Editing a minibinder against RidA

The target was the enamine deaminase RidA from Micrococcales.

Target sequence: MSAGVRRVPEESNGALSSSVTVIGETAYTTVIPLDAEGRLVEGITAQSEAVIDALEVDLAAVGAGLADIAHLTIYLRDLAEHRPAFNEVYARRFGDRVPVRCAVGVAELARPTMLVELTAIAAVPRG

Starting binder sequence: MELEVRIIRRGKKSIPGPYSLSNGILLLRVGNKYVIIRKKNKEIEEEDYEEIVKLLREKFKDEKEFEEVKRKLREAFRKR

Modelled complex:
């Protein structure tokens, strides 16, 4: 038994990760930029929209929203090139209720054309 | 407006079952669409049902989809 961890599973056969986990009042999730068919979307703007949509769905499953994110880590390939477009999407989606955030340039992500991946730590409101 | 409805199309189906309801947020799933219904700073109450249905009517033009999401909404309220 994994003491103190609640898990929202992924439906994928053989999935190596949970969609969301919760310890106490804190939720954890990581998202990649897939479309409705499970394929990687093309381009940084579309990928930025897709990962933020994914966050919103994952957090809703545990009663949380984007405004409940306390910390957001942003992994970007080619940071200088892609950060401006990511930031445009981010600013529109988060508005004034922004998390502590960290943007890091990385050499590779799990798939060759994947440009962004996010990991979030969020508060889960008591129900 | 206190109530908000967002529809997100997402192929990775990470959430089992037809819905999740918690803390002023209701998550429903219709096909590959995730329907997030949120009440700002308040819990969703029985009295919100009719307004939610109106908002869903605006978002779902296909009659079969609308009837399905409405059915799932009723189920979510009955389980409260």
């Amino acid at each position: 038994m994994s003491a103190g961890v609640r898990r929202v599973p992924e439906e994928s056969n053989g999935a190596l990760s949970s969609s969301v986990t919760v310890i106490g009042e804190t939720a954890y999730t990581t998202v990649i930029p897939l479309d409705a068919e499970g394929r990687l979307v093309e381009g940084i703007t579309a990928q930025s929209e897709a990962v933020i949509d994914a966050l919103e769905v994952d957090l809703a499953a545990v009663g949380a929203g984007l405004a409940d994110i306390a910390h957001l880590t942003i992994y970007l390939r080619d940071l200088a090139e892609h950060r401006p477009a990511f930031n445009e999407v981010y600013a529109r989606r988060f508005g004034d209720r922004v998390p502590v955030r960290c943007a890091v340039g990385v050499a590779e992500l799990a798939r060759p054309t994947m440009l962004v991946e996010l990991t979030a730590i969020a508060a889960v409101p008591r129900g | 407006m206190e109530l908000e409805v967002r529809i997100i199309r997402r192929g990775k189906k990470s959430i089992p079952g037809p819905y999740s309801l918690s803390n002023g947020i209701l998550l429903l799933r219709v096909g590959n669409k995730y329907v997030i219904i949120r009440k700002k700073n308040k819990e969703i109450e029985e009295e919100d049902y009719e307004e939610i249905v109106k908002l869903l009517r605006e978002k779902f033009k296909d009659e079969k989809e609308f009837e399905e999401v409405k059915r799932k909404l009723r189920e979510a309220f009955r389980k409260r």

All structures and changes in binding described here were computed with a model, not measured.

1. The first mutant changed the binder's isoleucine 25 to serine. The isoleucine lay against target Ala60, Gly63 and Ala64. Introducing serine decreased predicted affinity, and the edit was dropped. No reliable pose emerged, perhaps because a small polar side chain could not cover this shallow patch.

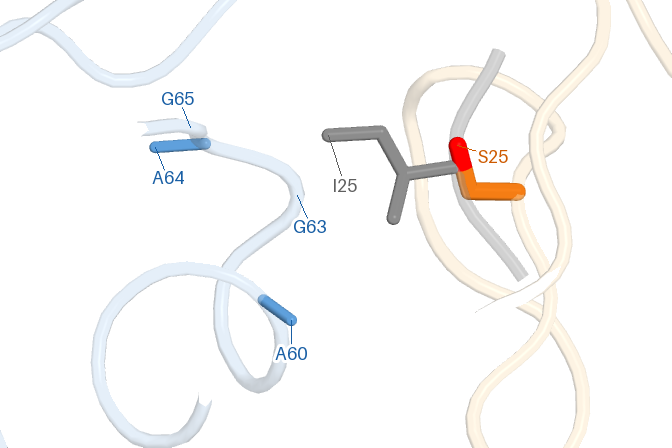
Isoleucine 25 (gray) to serine (orange), with target Ala60, Gly63, Ala64 and Gly65 in blue. Throughout, dashed lines are the polar contacts of just the one model drawn; only those that persist from model to model count as bonds in the text.

2. Serine 14 to threonine came with arginine 38 to asparagine. The serine only grazed the target, and the arginine made no lasting contact. The pair made for an essentially unchanged binder in the model and was not kept. Thr14 met target Glu11 while binder Pro16 left target Pro9, possibly an even trade.

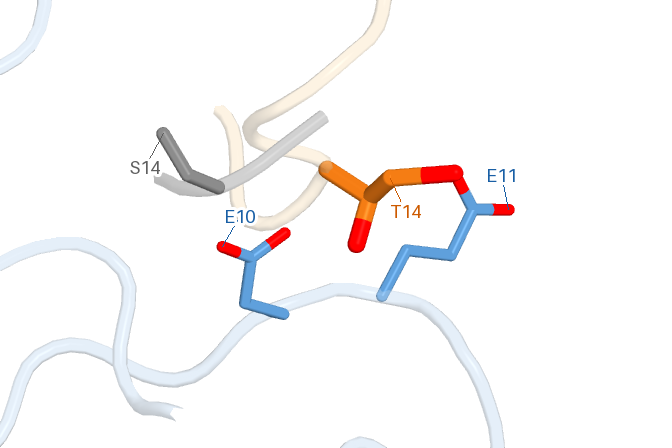
Serine 14 to threonine near target Glu10 and Glu11, with the old binder overlaid on the new pose.

3. Isoleucine 15 to methionine and tyrosine 34 to threonine replaced two residues touching target Val57, the first also reaching Ala61. The predicted verdict was impaired binding. The mutant could not be placed reliably, possibly because it covered Val57 less well.

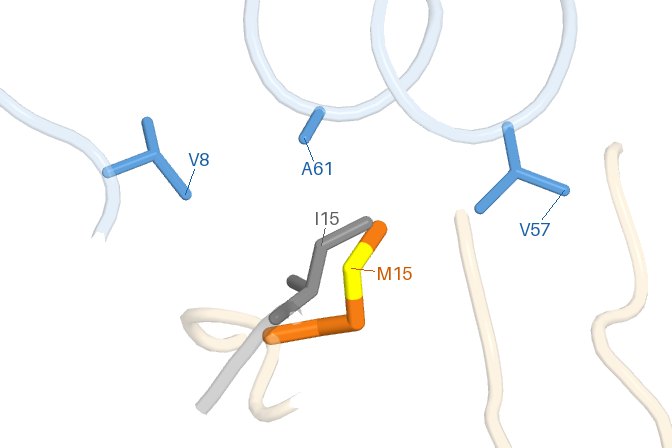
Isoleucine 15 to methionine, with target Val8, Val57 and Ala61.

4. Leucine 27 to methionine altered a strand residue resting on target Ala60 and Ala61. The outcome was no real change in predicted binding, so leucine stayed. Methionine kept both contacts and added Val57, suggesting that either hydrophobic side chain fitted.

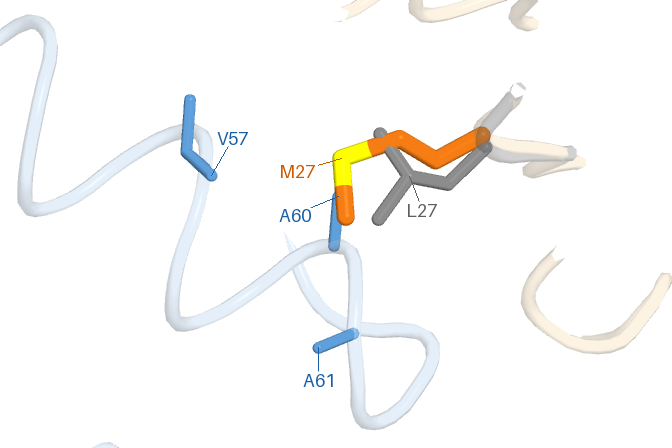
Leucine 27 to methionine, with target Val57, Ala60 and Ala61.

5. This mutant combined arginine 6 to glutamate, lysine 13 to tyrosine, serine 22 to glutamate and asparagine 23 to arginine. Arg6 formed salt bridges with target Asp53 and Glu56, Asn23 touched target Pro125, and the others made only glancing contact. Introducing these edits lowered predicted affinity. There was no dependable pose, and repulsion between Glu6 and the target's acids was one plausible cause.

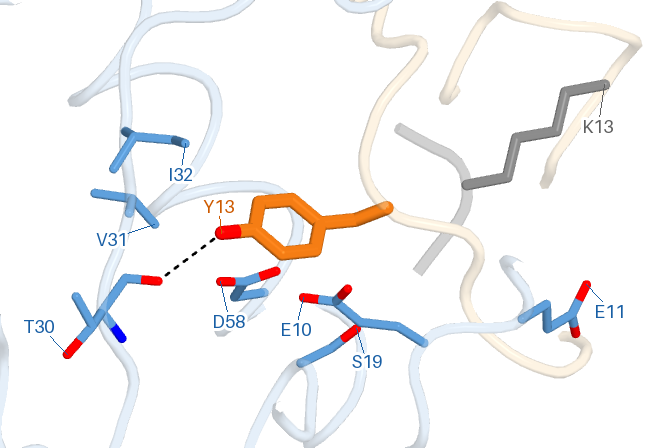
Lysine 13 to tyrosine, with target residues including Glu10, Glu11 and Asp58.

6. Isoleucine 8 to leucine joined serine 20 to phenylalanine and isoleucine 25 to tyrosine. Ile8 touched target Asp53, Glu56 and Val57, Ser20 hydrogen-bonded to the target's Ala61 backbone, and Ile25 covered the end of that helix. These made for a worse predicted binder. Its pose was uncertain; the new rings may have crowded the interface.

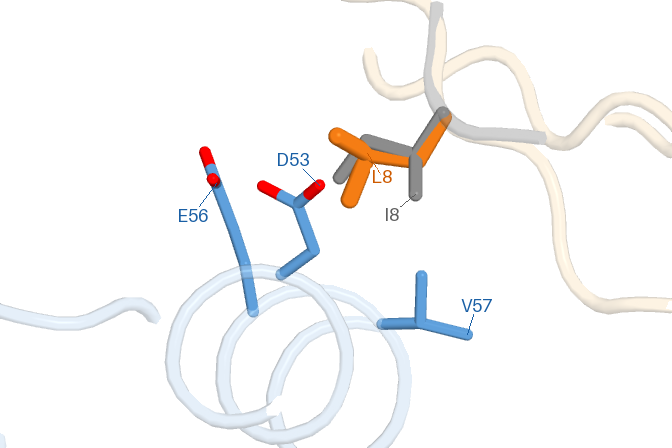
Isoleucine 8 to leucine, overlaid on the earlier pose beside target Asp53, Glu56 and Val57.

7. Isoleucine 8 to lysine and asparagine 23 to leucine changed residues on the target's helix and Pro125, respectively. The computed verdict was severe impairment. No convincing pose remained, so the nearby target acids apparently did not guarantee lysine a place.

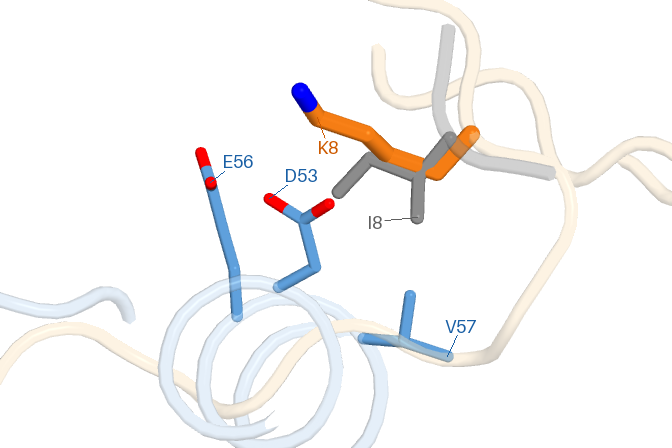
Isoleucine 8 to lysine, overlaid on the earlier pose beside target Asp53, Glu56 and Val57.

8. Glycine 11 to proline and serine 14 to asparagine altered one binder loop. Gly11 shared a backbone hydrogen bond with target Asp35, while Ser14 skimmed the surface. The outcome was a gain in predicted binding, making this the best design so far. Pro11 nestled against target Leu34, Asp35, Ala36 and Gly38, and the Asn14 backbone hydrogen-bonded to target Ser19. Added packing and a stiffer loop may have outweighed the loss of binder Arg29's salt bridge to target Glu11.

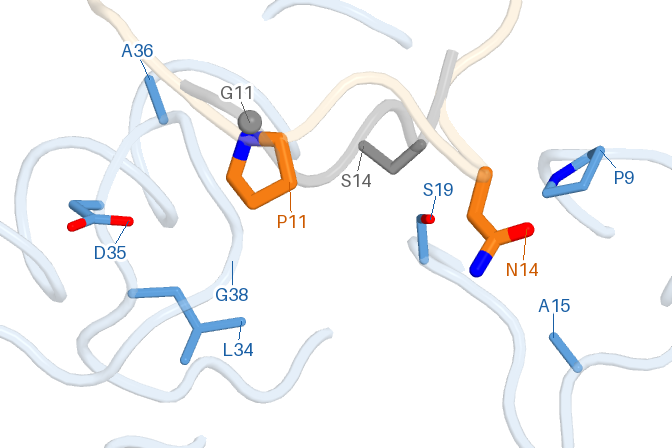
Glycine 11 to proline and serine 14 to asparagine, with target residues including Ser19, Leu34 and Asp35.

9. Next came proline 11 to phenylalanine, asparagine 23 to phenylalanine and glutamate 43 to serine. Pro11 sat on the target's Leu34 loop, Asn23 hydrogen-bonded to the target's Pro125 backbone, and Glu43 had no stable partner. Introducing them reduced predicted affinity. Phe11 still reached the loop, but Phe23 lost hold of Pro125, a likely contributor.

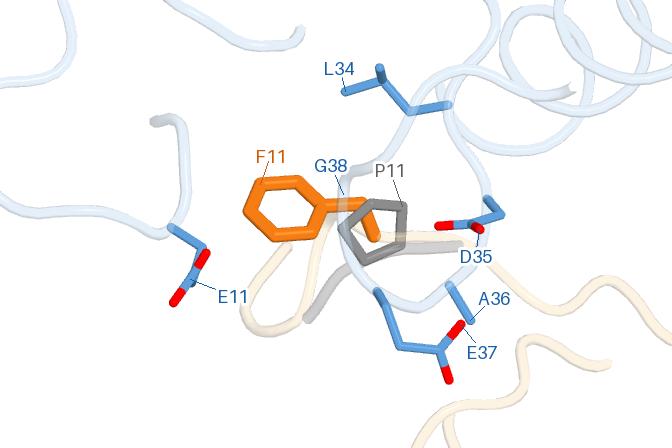
Proline 11 to phenylalanine, with target Glu11 and Leu34 through Gly38.

10. The edits were arginine 10 to isoleucine, isoleucine 15 to glutamine, asparagine 23 to tyrosine and glutamate 43 to alanine. Arg10 touched target Ala54 and Val57 and paired with Asp58, Ile15 met target Ser19 and Ala61, Asn23 held target Pro125, and Glu43 was unengaged. Together they made for a far worse predicted binder. Without a trustworthy pose, the cause stayed unclear.

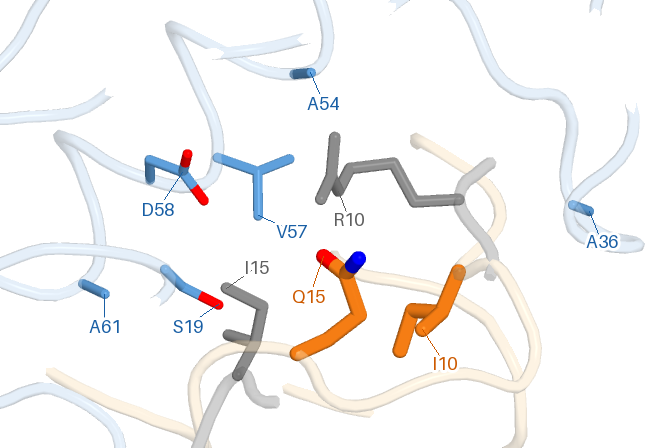
Arginine 10 to isoleucine and isoleucine 15 to glutamine, with target residues including Ala54, Asp58 and Ala61.

11. Arginine 10 to leucine accompanied serine 22 to isoleucine and lysine 72 to phenylalanine. Arg10 bridged to target Asp58, Ser22 brushed target Gly63, and Lys72 had no lasting contact. The predicted verdict was improvement, and all three were carried forward. Leu10 kept target Ala54 and Val57 without the salt bridge, Ile22 covered target Val62 and Gly63, and Phe72 stayed unengaged. Extra hydrophobic burial probably helped.

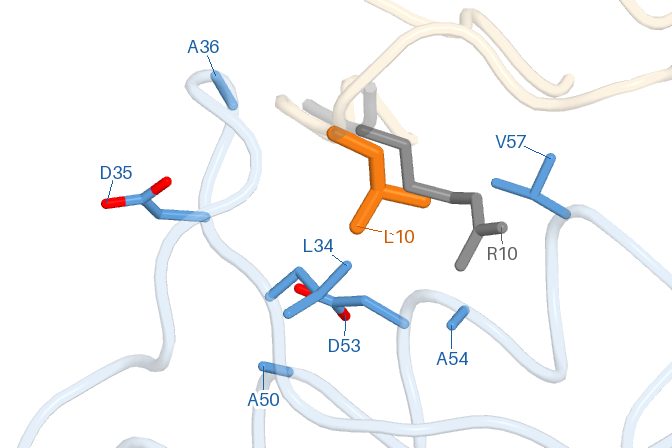
Arginine 10 to leucine, with target residues including Asp53, Ala54 and Val57.

12. Phenylalanine 77 to leucine changed a binder helix residue with no persistent target contact. The outcome was a gain in predicted binding, and the edit joined the best design so far. Leucine made no such contact either, so the contacts did not explain the gain.

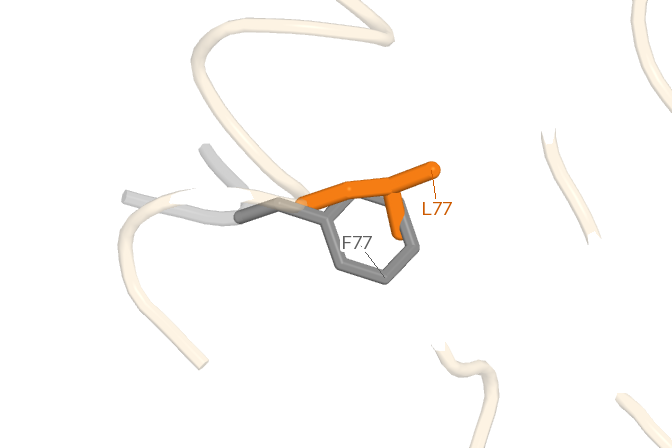
Phenylalanine 77 to leucine, with no target residue near enough to draw.

13. This mutant carried isoleucine 8 to valine, arginine 9 to threonine, leucine 26 to alanine and lysine 54 to glutamate. Only Ile8 was firmly engaged, on target Asp53, Glu56 and Val57, while Arg9 grazed target Ala36. Introducing the four increased predicted affinity, and all were kept. Val8 touched only Asp53, and binder Arg6 regained packing against Glu56. The smaller valine may have let the strand settle, though no edit was tested alone.

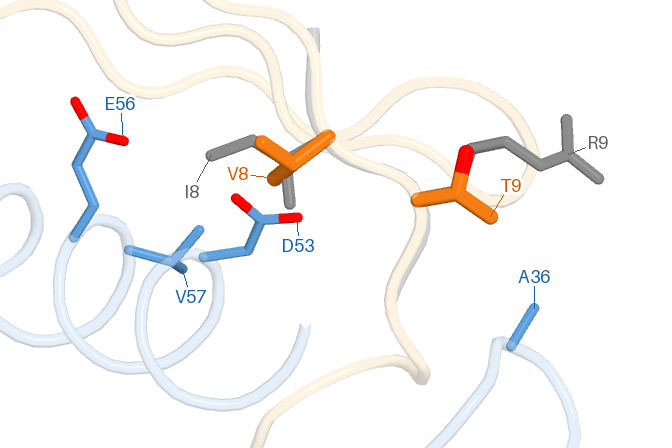
Isoleucine 8 to valine and arginine 9 to threonine, with target Ala36, Asp53, Glu56 and Val57.

14. Asparagine 14 to methionine came with asparagine 23 to glutamine, leucine 27 to isoleucine and glutamate 43 to arginine. The asparagines hydrogen-bonded to target Ser19 and Pro125, Leu27 covered target Val57, Ala60 and Ala61, and Glu43 had no partner. These made for a much worse binder in the model. Met14 shifted to Val57, Ile27 lost Ala61, and both hydrogen bonds vanished, as did binder Lys13's salt bridge to target Asp58. Any of these could have mattered.

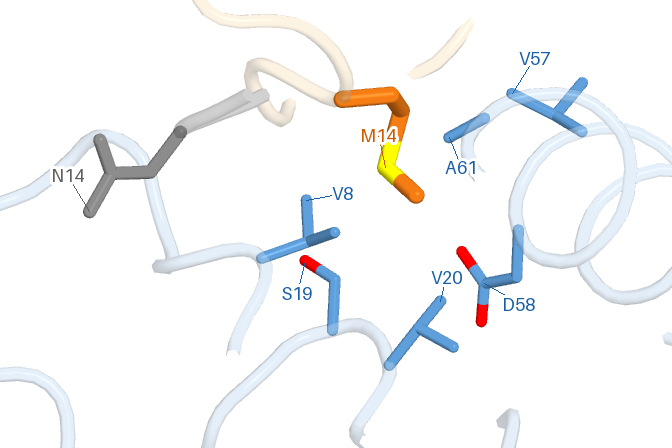
Asparagine 14 to methionine near target Ser19, Val57 and Asp58, with the old binder overlaid on the new pose.

15. Lysine 13 to tyrosine replaced a loop residue that lay on target Val57 and paired with Asp58. The predicted verdict was severely impaired binding. Tyrosine merely brushed target Val31, Ala54 and Asp58, suggesting that lysine's charge and flexible stem suited this spot better than a neutral ring.

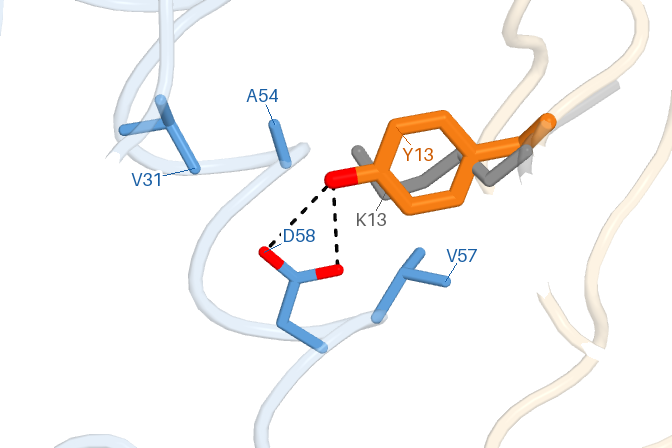
Lysine 13 to tyrosine, with target Val31, Ala54, Val57 and Asp58.

16. Proline 11 to tyrosine and lysine 13 to serine joined isoleucine 25 to methionine and isoleucine 36 to methionine. On the target, the proline touched the Leu34 loop, the lysine Val57 and Asp58, and both isoleucines Ala60. The outcome was a large loss of predicted binding. No clear pose survived, and removing lysine's charge was one possible reason.

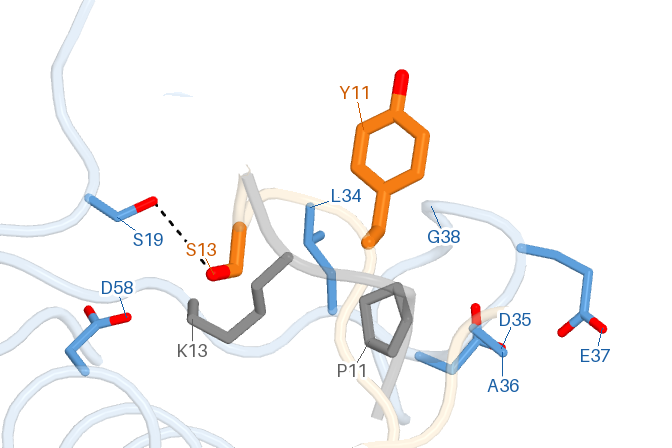
Proline 11 to tyrosine and lysine 13 to serine, with target residues including Leu34, Asp35 and Asp58.

17. Leucine 10 to valine shortened a side chain spanning target Asp53, Ala54 and Val57. Introducing it decreased predicted affinity. Valine retained only Asp53, apparently lacking the reach for the two hydrophobic partners.

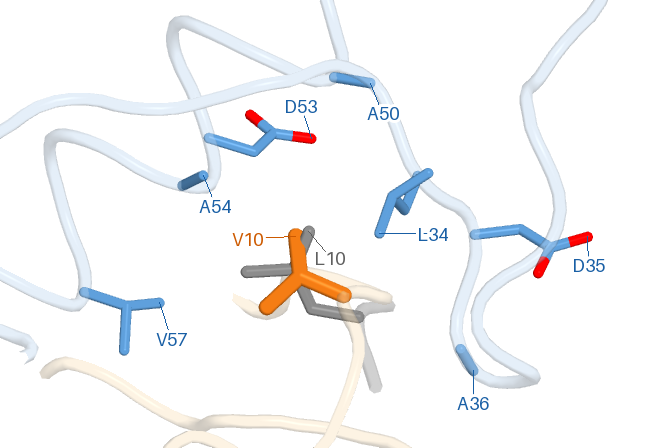
Leucine 10 to valine, with target residues including Asp53, Ala54 and Val57.

18. Valine 8 to leucine, proline 11 to alanine and asparagine 23 to proline changed residues on the target's Asp53, Leu34 loop and Pro125, respectively. They made for a far worse predicted binder. Leu8 added target Glu56 and Ala11 restored the backbone bond to target Asp35, but Ala11 packed less widely and Pro23 disengaged, which probably cost more.

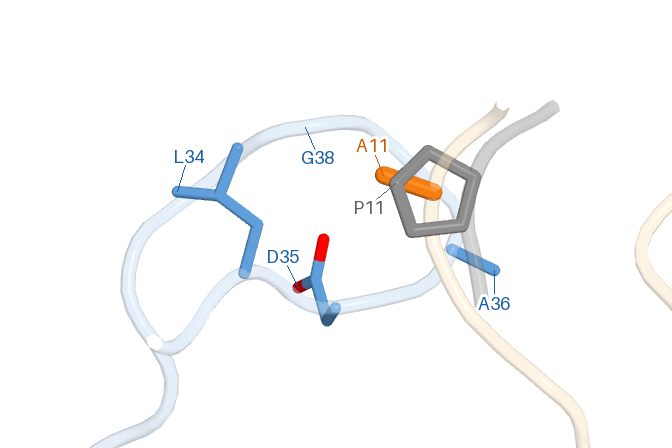
Proline 11 to alanine, with target Leu34, Asp35, Ala36 and Gly38.

19. Valine 8 to proline came with proline 11 to glutamate and glutamate 43 to glutamine. Val8 touched target Asp53, Pro11 the target's Leu34 loop, and Glu43 nothing consistently. The computed verdict was a large impairment. Pro8 added target Val57, but Glu11 hardly met the loop. Repulsion from target Asp35, or proline distorting the binder strand, could have contributed.

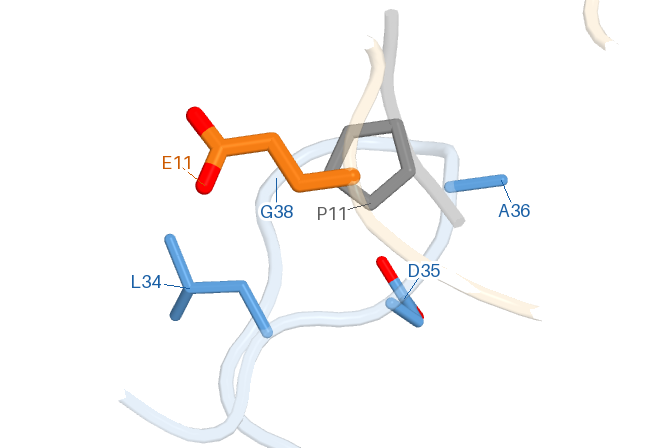
Proline 11 to glutamate, with target Leu34, Asp35, Ala36 and Gly38.

The best design overall was mutant 13, which accumulated the edits of mutants 8, 11, 12 and 13. It had a confidently modelled interface and was predicted to bind far better than the starting binder.

Final sequence: MELEVRIVTLPKKNIPGPYSLINGIALLRVGNKYVIIRKKNKEIEEEDYEEIVELLREKFKDEKEFEEVKRFLREALRKR

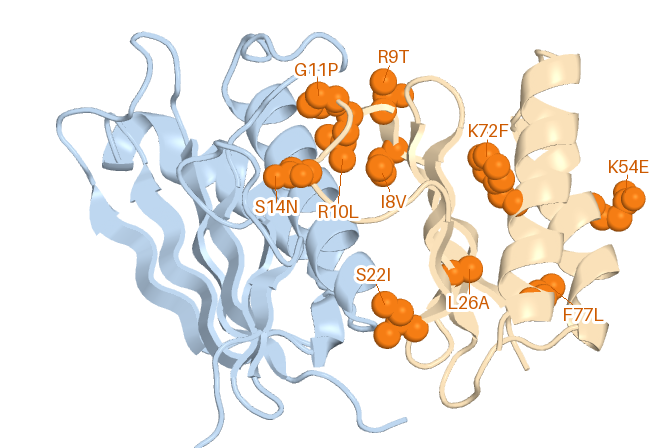
The final complex, with the target pale blue, the binder pale orange and the changed side chains as orange spheres.

The predictions favored hydrophobic cover along the target helix from Asp53 to Val62 and the turn beyond it, supplied by binder Val8, Leu10, Ile15, Ile22, Ile25, Leu27, Tyr34 and Ile36. Single edits supported leucine over valine at position 10 and isoleucine over serine at 25, while 27 accepted methionine. Positive charges complemented this cover, with binder Arg6 facing target Asp53 and Glu56, and binder Lys13 facing target Asp58.

At the edges, the predictions favored binder Pro11 against the target's Leu34 loop, and binder Asn14 and Asn23 hydrogen-bonding to target Ser19 and Pro125. Every mutant replacing Pro11 or Asn23 fared worse, although each carried other edits. The clearest changes to avoid were shortening Leu10, making Ile25 small and polar, and trading the charge of Lys13 for an aromatic ring.